# Fitting a minibinder to a calcium-binding protein from Microcystis

The site on this calcium-binding protein from Microcystis poses a problem of mixed chemistry. Valine, leucine and aromatic side chains lie among polar groups and loop backbone. A binder has to cover the greasy parts while offering partners to any polar atoms it takes away from water.

The target sequence, which may be one domain of the protein: MGGTGNDTLLGGTGNDILTGGAGADHFAYDNTNQGVDTITDFSTAQVDLIQVSASGTGFAGSGLVAGLLPGTAFFSSATAGPGSGDANTRFIYNTTSGNLWFDRDGTGATASVQLATLTNLPAAFDHSYILIV

The starting minibinder, 64 residues long: DEEKRMRKIAKKVVEENGIKADDSFELLNIFKSKYINFYAFRYRDYLIPLDNGEVFSFKKLPPQ

Modelled complex:
Amino acid sequence: MGGTGNDTLLGGTGNDILTGGAGADHFAYDNTNQGVDTITDFSTAQVDLIQVSASGTGFAGSGLVAGLLPGTAFFSSATAGPGSGDANTRFIYNTTSGNLWFDRDGTGATASVQLATLTNLPAAFDHSYILIV
Amino acid sequence: DEEKRMRKIAKKVVEENGIKADDSFELLNIFKSKYINFYAFRYRDYLIPLDNGEVFSFKKLPPQ
């Protein structure tokens, strides 16, 4: 239910299509078991945020620290996918597909989990648009 | 108030980067909790996110 103003959107369970609308919106993830959401209008120019609950199931214990995600925890490229990055990587973004994954242990044994696809392929998406709460 | 303090910090960073700044900073986003104090301002083509009162980055917005 996007619109004008700054909205917090929760996808809930299942694969949802989220449209934030105008204003700076927060696309929130309380755990890693909420399916893969399609975000159609993520705006870096409006400082929309991917918002992640550090204490949520799947996120807890992975070393996430409240605040904006440090660059060392973020890996992106045109070919990025599950297993990309290094042991410090927690979020993986593919700049061609718009797919965004969370990886609780980087190159460890735990498989990454896709959170979303940013179908509008926002220019300059990076770690500064991921807020750990 | 706190927003005014954060706007001053954003202005200082713009000026430290060689840009003579007026007061036309727009607050784009805010998030506050017990552990987080996030403000994001826009000034002209620049984006200034503040994380707990510290400038996190100073970015030029891409062309529209």

All structures and binding outcomes here are computed, and none is measured. The binder meets the site mainly through four strands. Each round alters the template, meaning the best design so far, and changed residues always belong to the binder.

## The first strand and the sheet beside it

Round 1 puts asparagine in place of Leu28, a first-strand residue that rests against the target's Gln46 and Val47 and forms a backbone hydrogen bond to its Asn6. Predicted binding of this variant is far weaker than the template's. No reliable bound arrangement emerges. Asparagine is close to leucine in size, but its polar amide is probably a poor cover for valine.

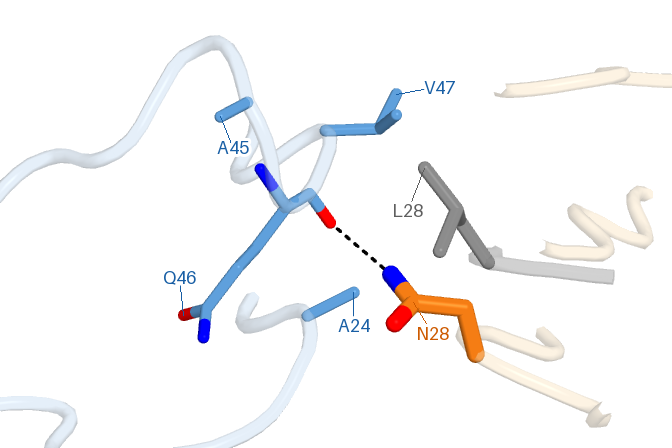
Asparagine in place of Leu28 near the target's Ala24, Ala45, Gln46 and Val47, with the old side chain gray, the new one orange and target residues blue, as in all close-ups. The close-ups each come from a single predicted structure, whose polar contacts are dashed; the description keeps to bonds found in a majority of the models.

Round 2 tries leucine in place of Ile30, which only grazes the target's His26. The predicted effect on binding is neutral. Leucine makes the same glancing contact, so this swap of isomers seems to matter little to the target. The template keeps isoleucine.

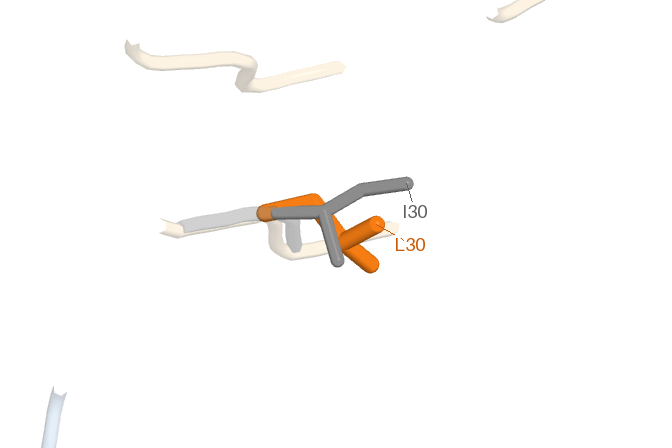
Leucine in place of Ile30, with no target residue close enough to draw.

Round 3 combines phenylalanine in place of Leu28 with leucine in place of Phe31. Leu28 covers the target's Gln46 and Val47, while Phe31 lies across its His26, Gln51, Leu131 and Val133. The computed verdict on the pair is strongly unfavorable, and the binder's placement becomes uncertain. Both positions remain hydrophobic, which suggests that shape matters, though this round cannot say at which one.

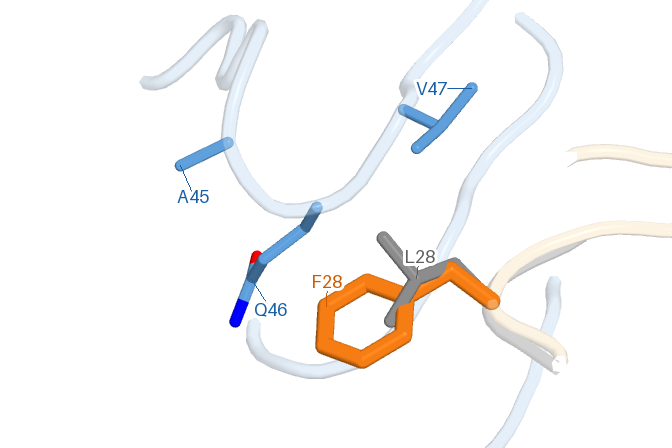
Phenylalanine in place of Leu28, beside the target's Ala45, Gln46 and Val47.

Round 4 moves to the fourth strand, with tryptophan in place of Phe56, whose ring contacts the target's Leu68, His127 and Ser128. This variant is expected to bind much more weakly than the template. There is no trustworthy complex to inspect, but the larger indole plausibly cannot sit where the phenyl ring does.

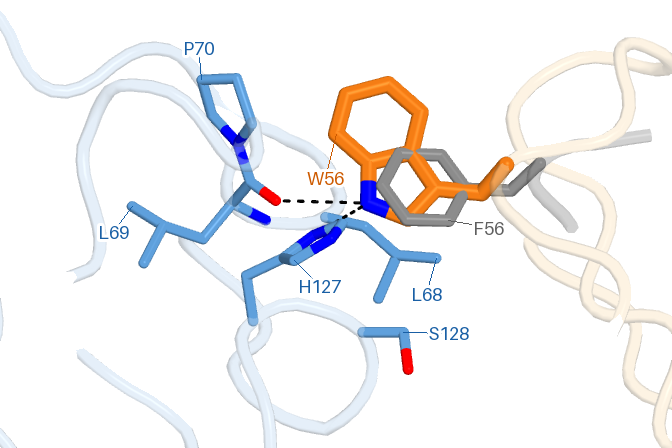
Tryptophan in place of Phe56, with the target's Leu68, Leu69, Pro70, His127 and Ser128.

Round 5 brings valine in place of Phe31, methionine in place of Leu47 and valine in place of Pro49. Phe31 covers the target patch from His26 to Val133. On the third strand, Leu47 touches the target's Val47 and Tyr129, and Pro49 brushes its Leu68. The combined effect on predicted binding is severely detrimental, with no dependable docking. Valine would cover far less surface than the ring does, although any of the three changes could be responsible.

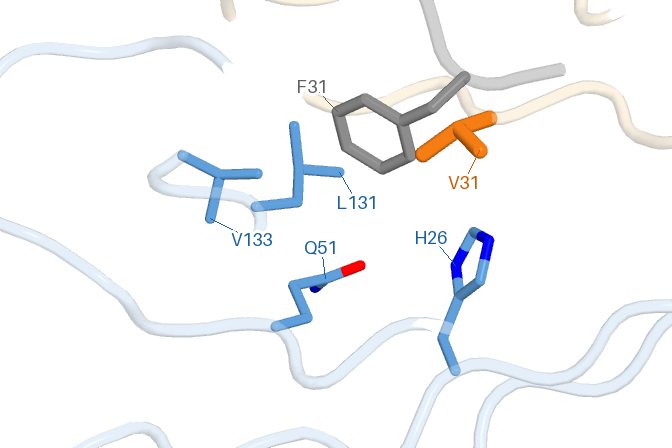
Valine in place of Phe31, facing the target's His26, Gln51, Leu131 and Val133.

Round 6 tests phenylalanine in place of Leu28 alone, at the contact with the target's Gln46 and Val47. The prediction is strongly unfavorable, and the binder finds no convincing seat. This change is therefore enough to account for round 3, leaving the effect of leucine at position 31 unknown. Together with round 1, it suggests that position 28 needs leucine's shape as well as its hydrophobicity.

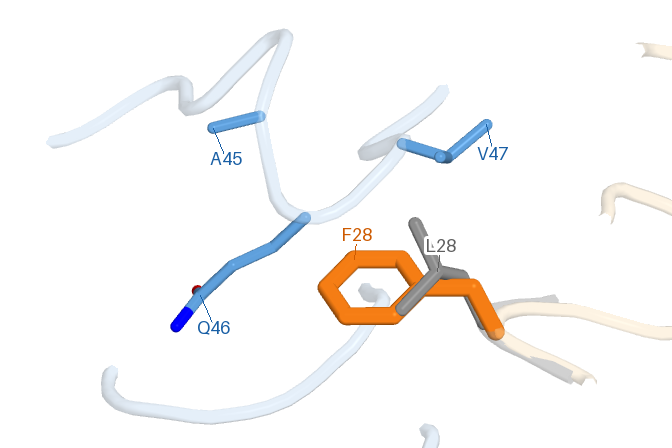
Phenylalanine in place of Leu28 as a single change, near the target's Ala45, Gln46 and Val47.

## Contacts with the target's loops

Round 7 puts asparagine in place of Lys59, a fourth-strand residue that forms a salt bridge with the target's Asp126 and a hydrogen bond to its Ser128. Modelled binding falls far below that of the template, and the complex is poorly defined. Asparagine is shorter and uncharged, so the likely cost is the lost pairing with aspartate.

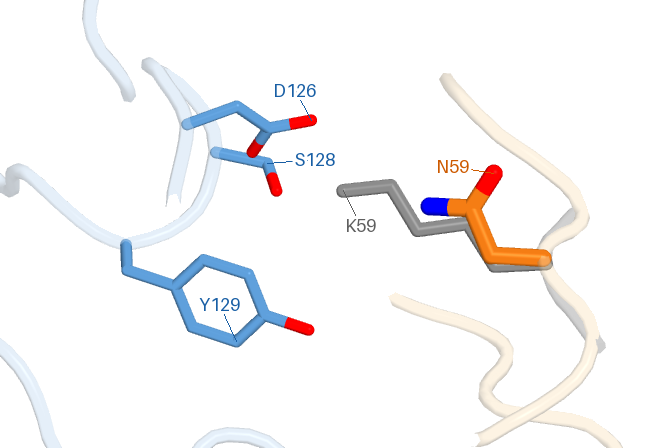
Asparagine in place of Lys59, laid onto the template's pose near the target's Asp126, Ser128 and Tyr129.

Round 8 introduces aspartate in place of Ile36, which sits on the second strand against the target's Ala66 and Val133. The computed effect is highly detrimental, leaving no credible bound structure. A carboxylate here would probably give up water for nonpolar neighbors that cannot balance its charge.

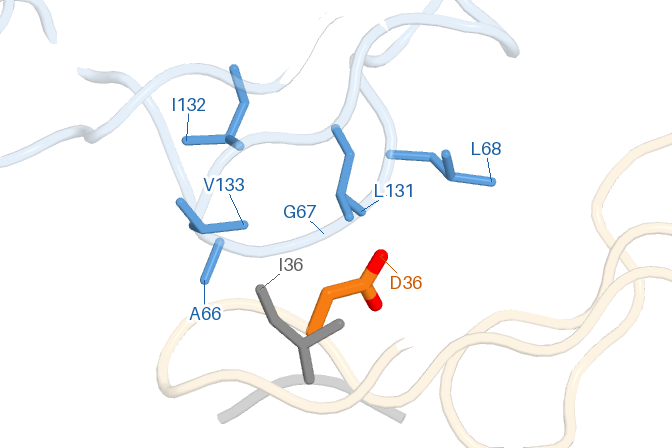
Aspartate in place of Ile36, overlaid on the template's pose among the target's Ala66, Gly67, Leu68, Leu131, Ile132 and Val133.

Round 9 has leucine in place of Ile30, methionine in place of Phe38 and glutamate in place of Lys59. Ile30 skims the target's His26, Phe38 nestles among its Val47, Leu49 and Leu68, and Lys59 pairs with its Asp126. The predicted verdict is strongly unfavorable, with the binding mode unresolved. Glutamate would set like charges together, which agrees with round 7. Losing the ring at position 38 may also hurt, while the leucine is neutral when tried alone.

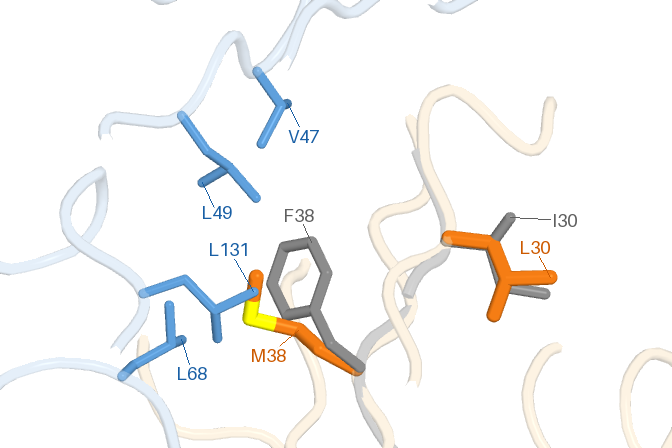
Methionine in place of Phe38 and leucine in place of Ile30, laid onto the template's pose with the target's Val47, Leu49, Leu68 and Leu131.

## Around the target's Val47 and Tyr129

Round 10 places glutamine in place of the binder's Leu47, which makes nonpolar contact with the target's Val47 and Tyr129. Predicted binding is stronger than the template's. Glutamine keeps both contacts and adds hydrogen bonds to the target's Tyr129 and the backbone of its Thr44, although the binder's Leu28 loses touch with the target's Gln46. The side chain seems to suit a boundary, with its methylenes against greasy surface and its amide reaching polar partners. Gln47 joins the template.

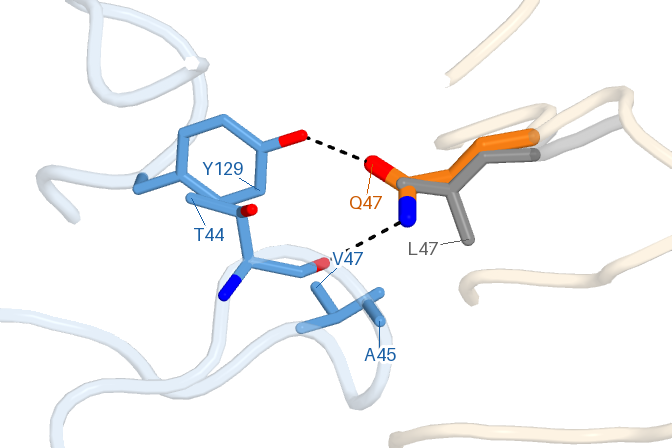
Glutamine in place of Leu47, with the target's Thr44, Ala45, Val47 and Tyr129.

Round 11 tries valine in place of Ala40, a second-strand residue whose methyl group meets the target's Val47. The effect on modelled binding is severely detrimental, and no clear docking is found. There is probably too little room for a branched side chain, so the added bulk may hold the surfaces apart.

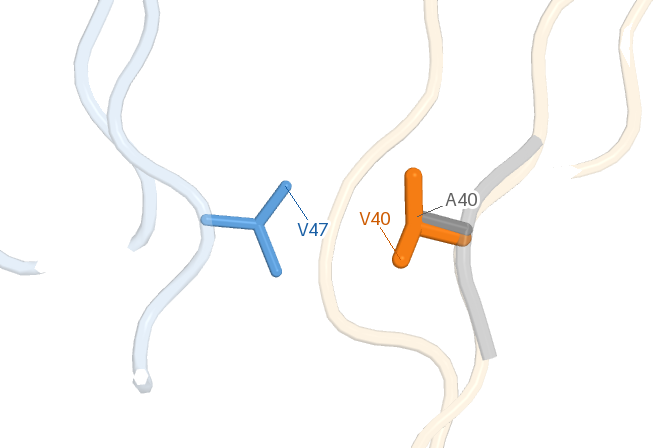
Valine in place of Ala40, next to the target's Val47.

Round 12 uses arginine in place of both Leu28 and Ser57. Leu28 leans on the target's Val47, and Ser57 lies at the fringe of its Ser128. The computed call is strongly unfavorable, without a reliable complex. A long, charged residue at position 28 fits the earlier difficulty of replacing that leucine, but the two changes are not separated.

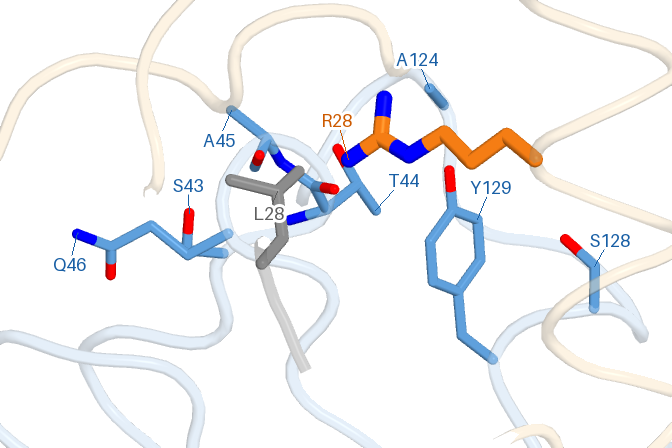
Arginine in place of Leu28, overlaid on the template's pose with the target's Ser43, Thr44, Ala45, Gln46, Ala124, Ser128 and Tyr129.

## The helix, the third strand and the loop past the sheet

Round 13 puts glutamate in place of Lys4, a residue of the first helix that makes no consistent contact with the target. Expected binding is on par with the template's. Glutamate also stays clear of the target, which presumably explains why reversing the charge matters so little. Lys4 is retained.

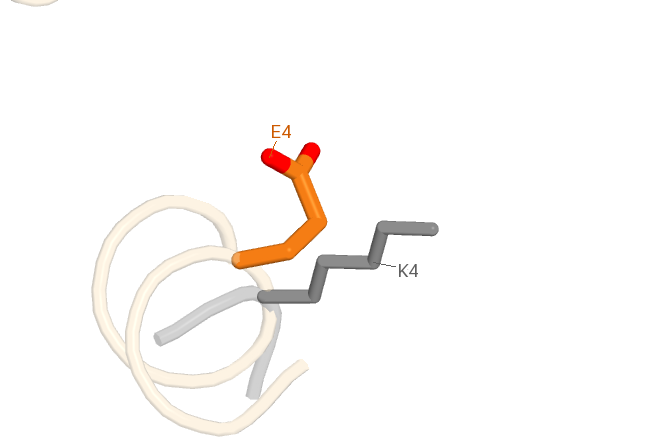
Glutamate in place of Lys4, with no target residue near enough to show.

Round 14 pairs lysine in place of Pro49 with methionine in place of Leu61. Pro49 brushes the target's Leu68, and Leu61, in a loop, now only skims its Thr44, Ala45, Ala124 and Tyr129. The predicted effect on binding is favorable. Lys49 extends along the target's Val47, Leu68, Ser128 and Tyr129, hydrogen bonding to both the backbone and side chain of Ser128. Met61 settles against the target's Thr44, while the binder's Lys59 gives up its own bond to Ser128. Turning marginal contacts into fuller ones probably explains the gain, though neither change can be credited alone. Both enter the template.

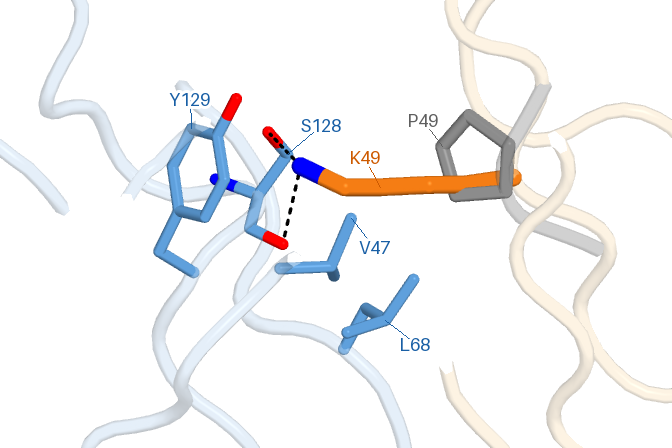
Lysine in place of Pro49, alongside the target's Val47, Leu68, Ser128 and Tyr129.

Round 15 combines arginine in place of Ile30, asparagine in place of Phe31 and lysine in place of Gln47. Ile30 grazes the target's Asn6 and His26, Phe31 covers its His26, Leu131 and Val133, and Gln47 touches its Val47 while bonding to its Thr44 and Tyr129. The computed verdict is strongly unfavorable, and the binder has no settled position. Asparagine would strip away hydrophobic cover, and lysine cannot accept a hydrogen bond as glutamine can. Either could contribute, as could the arginine.

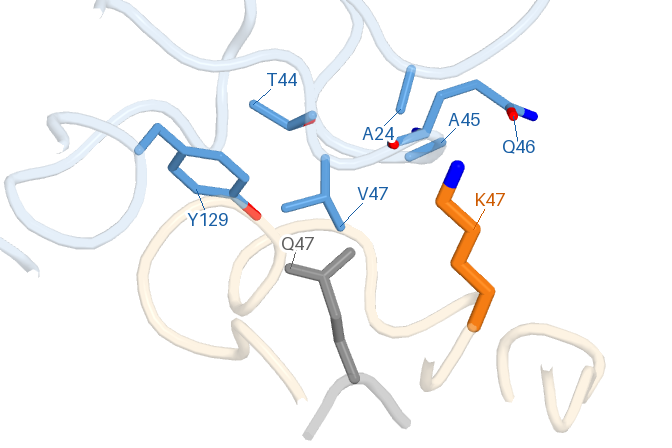
Lysine in place of Gln47, laid onto the template's pose with the target's Ala24, Thr44, Ala45, Gln46, Val47 and Tyr129.

## The patches at the target's Leu68 and His26

Round 16 brings aspartate in place of Leu28, serine in place of Asp51 and tryptophan in place of Phe56. Leu28 rests on the target's Val47, Asp51 now only brushes its Gly67 and Leu68, and Phe56 meets its Leu68, His127 and Ser128. This variant's predicted binding is far weaker than the template's.

In the modelled complex, Asp28 merely skims the target around Val47, and Ser51 remains marginal. Trp56 keeps the target's Leu68 but trades His127 and Ser128 for Pro70. The binder's Gln47 gains contact with the target's Tyr129, while its Ile36 leaves the target's Val133. The displaced ring and the loosened cover on Val47 echo rounds 4 and 1, and both may contribute.

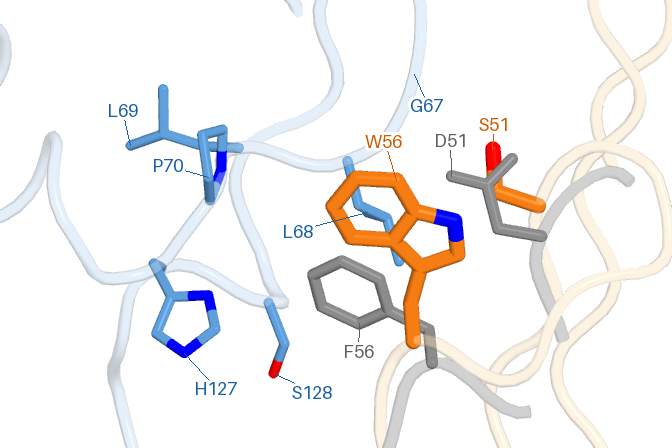
Tryptophan in place of Phe56 and serine in place of Asp51, with the target's Gly67, Leu68, Leu69, Pro70, His127 and Ser128.

Round 17 has valine in place of Ile36, histidine in place of Lys49 and valine in place of Asp51. Ile36 touches the target's Ala66 and Val133, Lys49 runs over its Val47, Leu68 and Tyr129 and bonds to its Ser128, and Asp51 grazes its Gly67 and Leu68. The computed effect on binding is favorable.

Val51 now sits against the target's Leu68. His49 keeps contact with the target's Leu68, Ser128 and Tyr129, including the bond to the Ser128 backbone. The binder's Lys59 recovers its hydrogen bond to that serine, and its Gln47 lies against the target's Tyr129 again. Val36 makes only light contact. Replacing a carboxylate beside a leucine with a nonpolar group is a plausible source of the gain, but no variant isolates it. All three changes pass into the template.

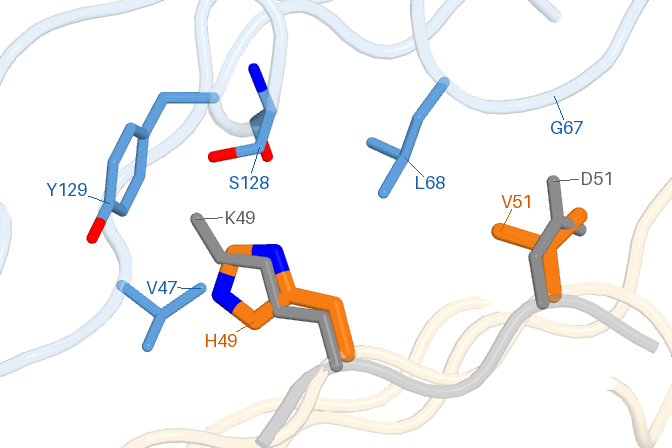
Histidine in place of Lys49 and valine in place of Asp51, near the target's Val47, Gly67, Leu68, Ser128 and Tyr129.

Round 18 tries tyrosine in place of Phe31 and tryptophan in place of Tyr35. Phe31 spans the target's His26, Gln51, Leu131 and Val133, while Tyr35, in a loop, just reaches its Ala66. The predicted verdict is neutral. Both new rings reproduce the old contacts, though the binder's Pro62 slips off the target's Ala124. Position 31 appears to tolerate a hydroxyl when the ring is preserved. The template stays as it is.

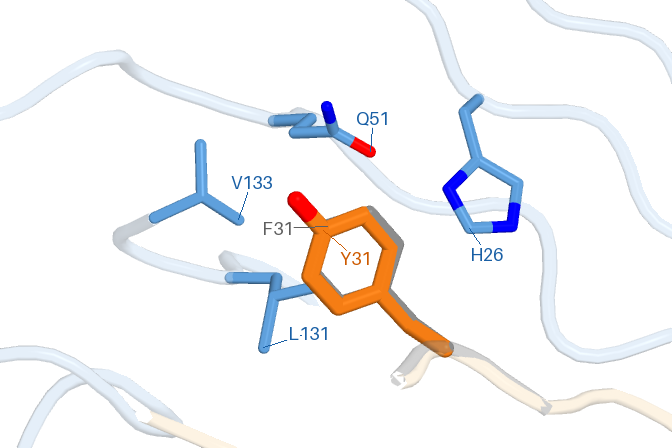
Tyrosine in place of Phe31, against the target's His26, Gln51, Leu131 and Val133.

Round 19 combines lysine in place of Arg7, methionine in place of Leu28 and arginine in place of Asn29. Arg7, on the helix, has no regular target partner, and Leu28 touches the target's Val47. Asn29 lies against the target's Ala24 and Val47, with hydrogen bonds to its His26 and the Val47 backbone. Expected binding is weaker than the template's.

Lys7 stays away from the target, and Met28 meets its Gln46 and Val47. Arg29 keeps the asparagine's contacts, reaches the target's Asp25 and Leu49, and adds bonds to the backbone of its Ala24 and Asp25. Elsewhere the binder's Val36 gains the target's Ala66, but Phe31 loses the target's Gln51 and Arg42 loses its bond to the target's Ala45 backbone. These contacts do not clearly explain the decline, a reminder that extra hydrogen bonds need not improve a prediction.

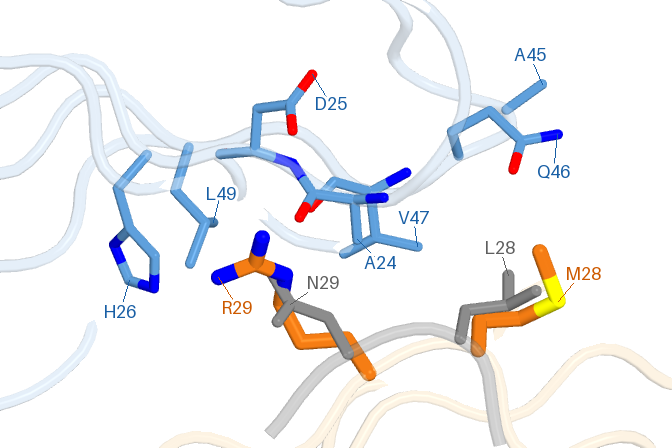
Arginine in place of Asn29 and methionine in place of Leu28, with the target's Ala24, Asp25, His26, Ala45, Gln46, Val47 and Leu49.

## The interface as a whole

The best design is the template from round 17, which differs from the start by Val36, Gln47, His49, Val51 and Met61. Its predicted binding is far stronger than the starting design's, and its interface is modelled with confidence.

Its sequence: DEEKRMRKIAKKVVEENGIKADDSFELLNIFKSKYVNFYAFRYRDYQIHLVNGEVFSFKKMPPQ

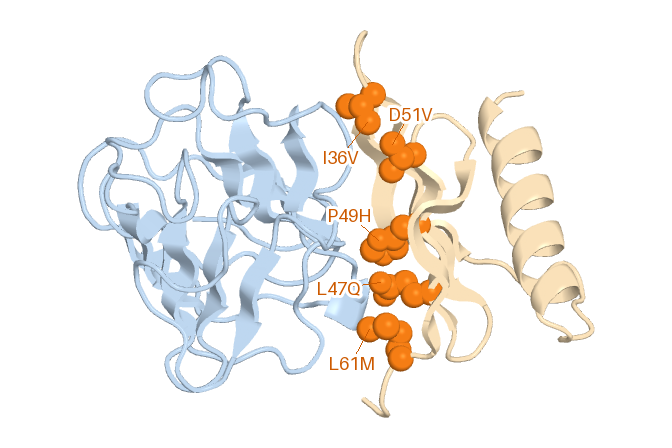
The final complex, with the target pale blue, the binder pale orange and side chains that differ from the start as orange spheres.

The predictions favor a closely fitted nonpolar center. Around the target's Val47, the binder does best with leucine at position 28 and a small alanine at 40. Phe38 bridges the target's Val47 and Leu68, and Phe56 covers Leu68 from beside the His127 loop. Position 31 suits phenylalanine or tyrosine over the target's His26, Leu131 and Val133. Nonpolar residues at 36, 51 and 61 complete the favored design, although the final choices there come only from combined changes.

Around that center, the predictions favor polar groups with specific partners. These are asparagine at 29 for the target's His26 and Val47 backbone, arginine at 42 for its Ala45 backbone, glutamine at 47 for its Thr44 and Tyr129, histidine or lysine at 49 for its Ser128, and lysine at 59 for its Asp126. They disfavor extra bulk at 28, 40 and 56, a polar side chain at 28, a carboxylate at 36 and loss of the positive charge at 59.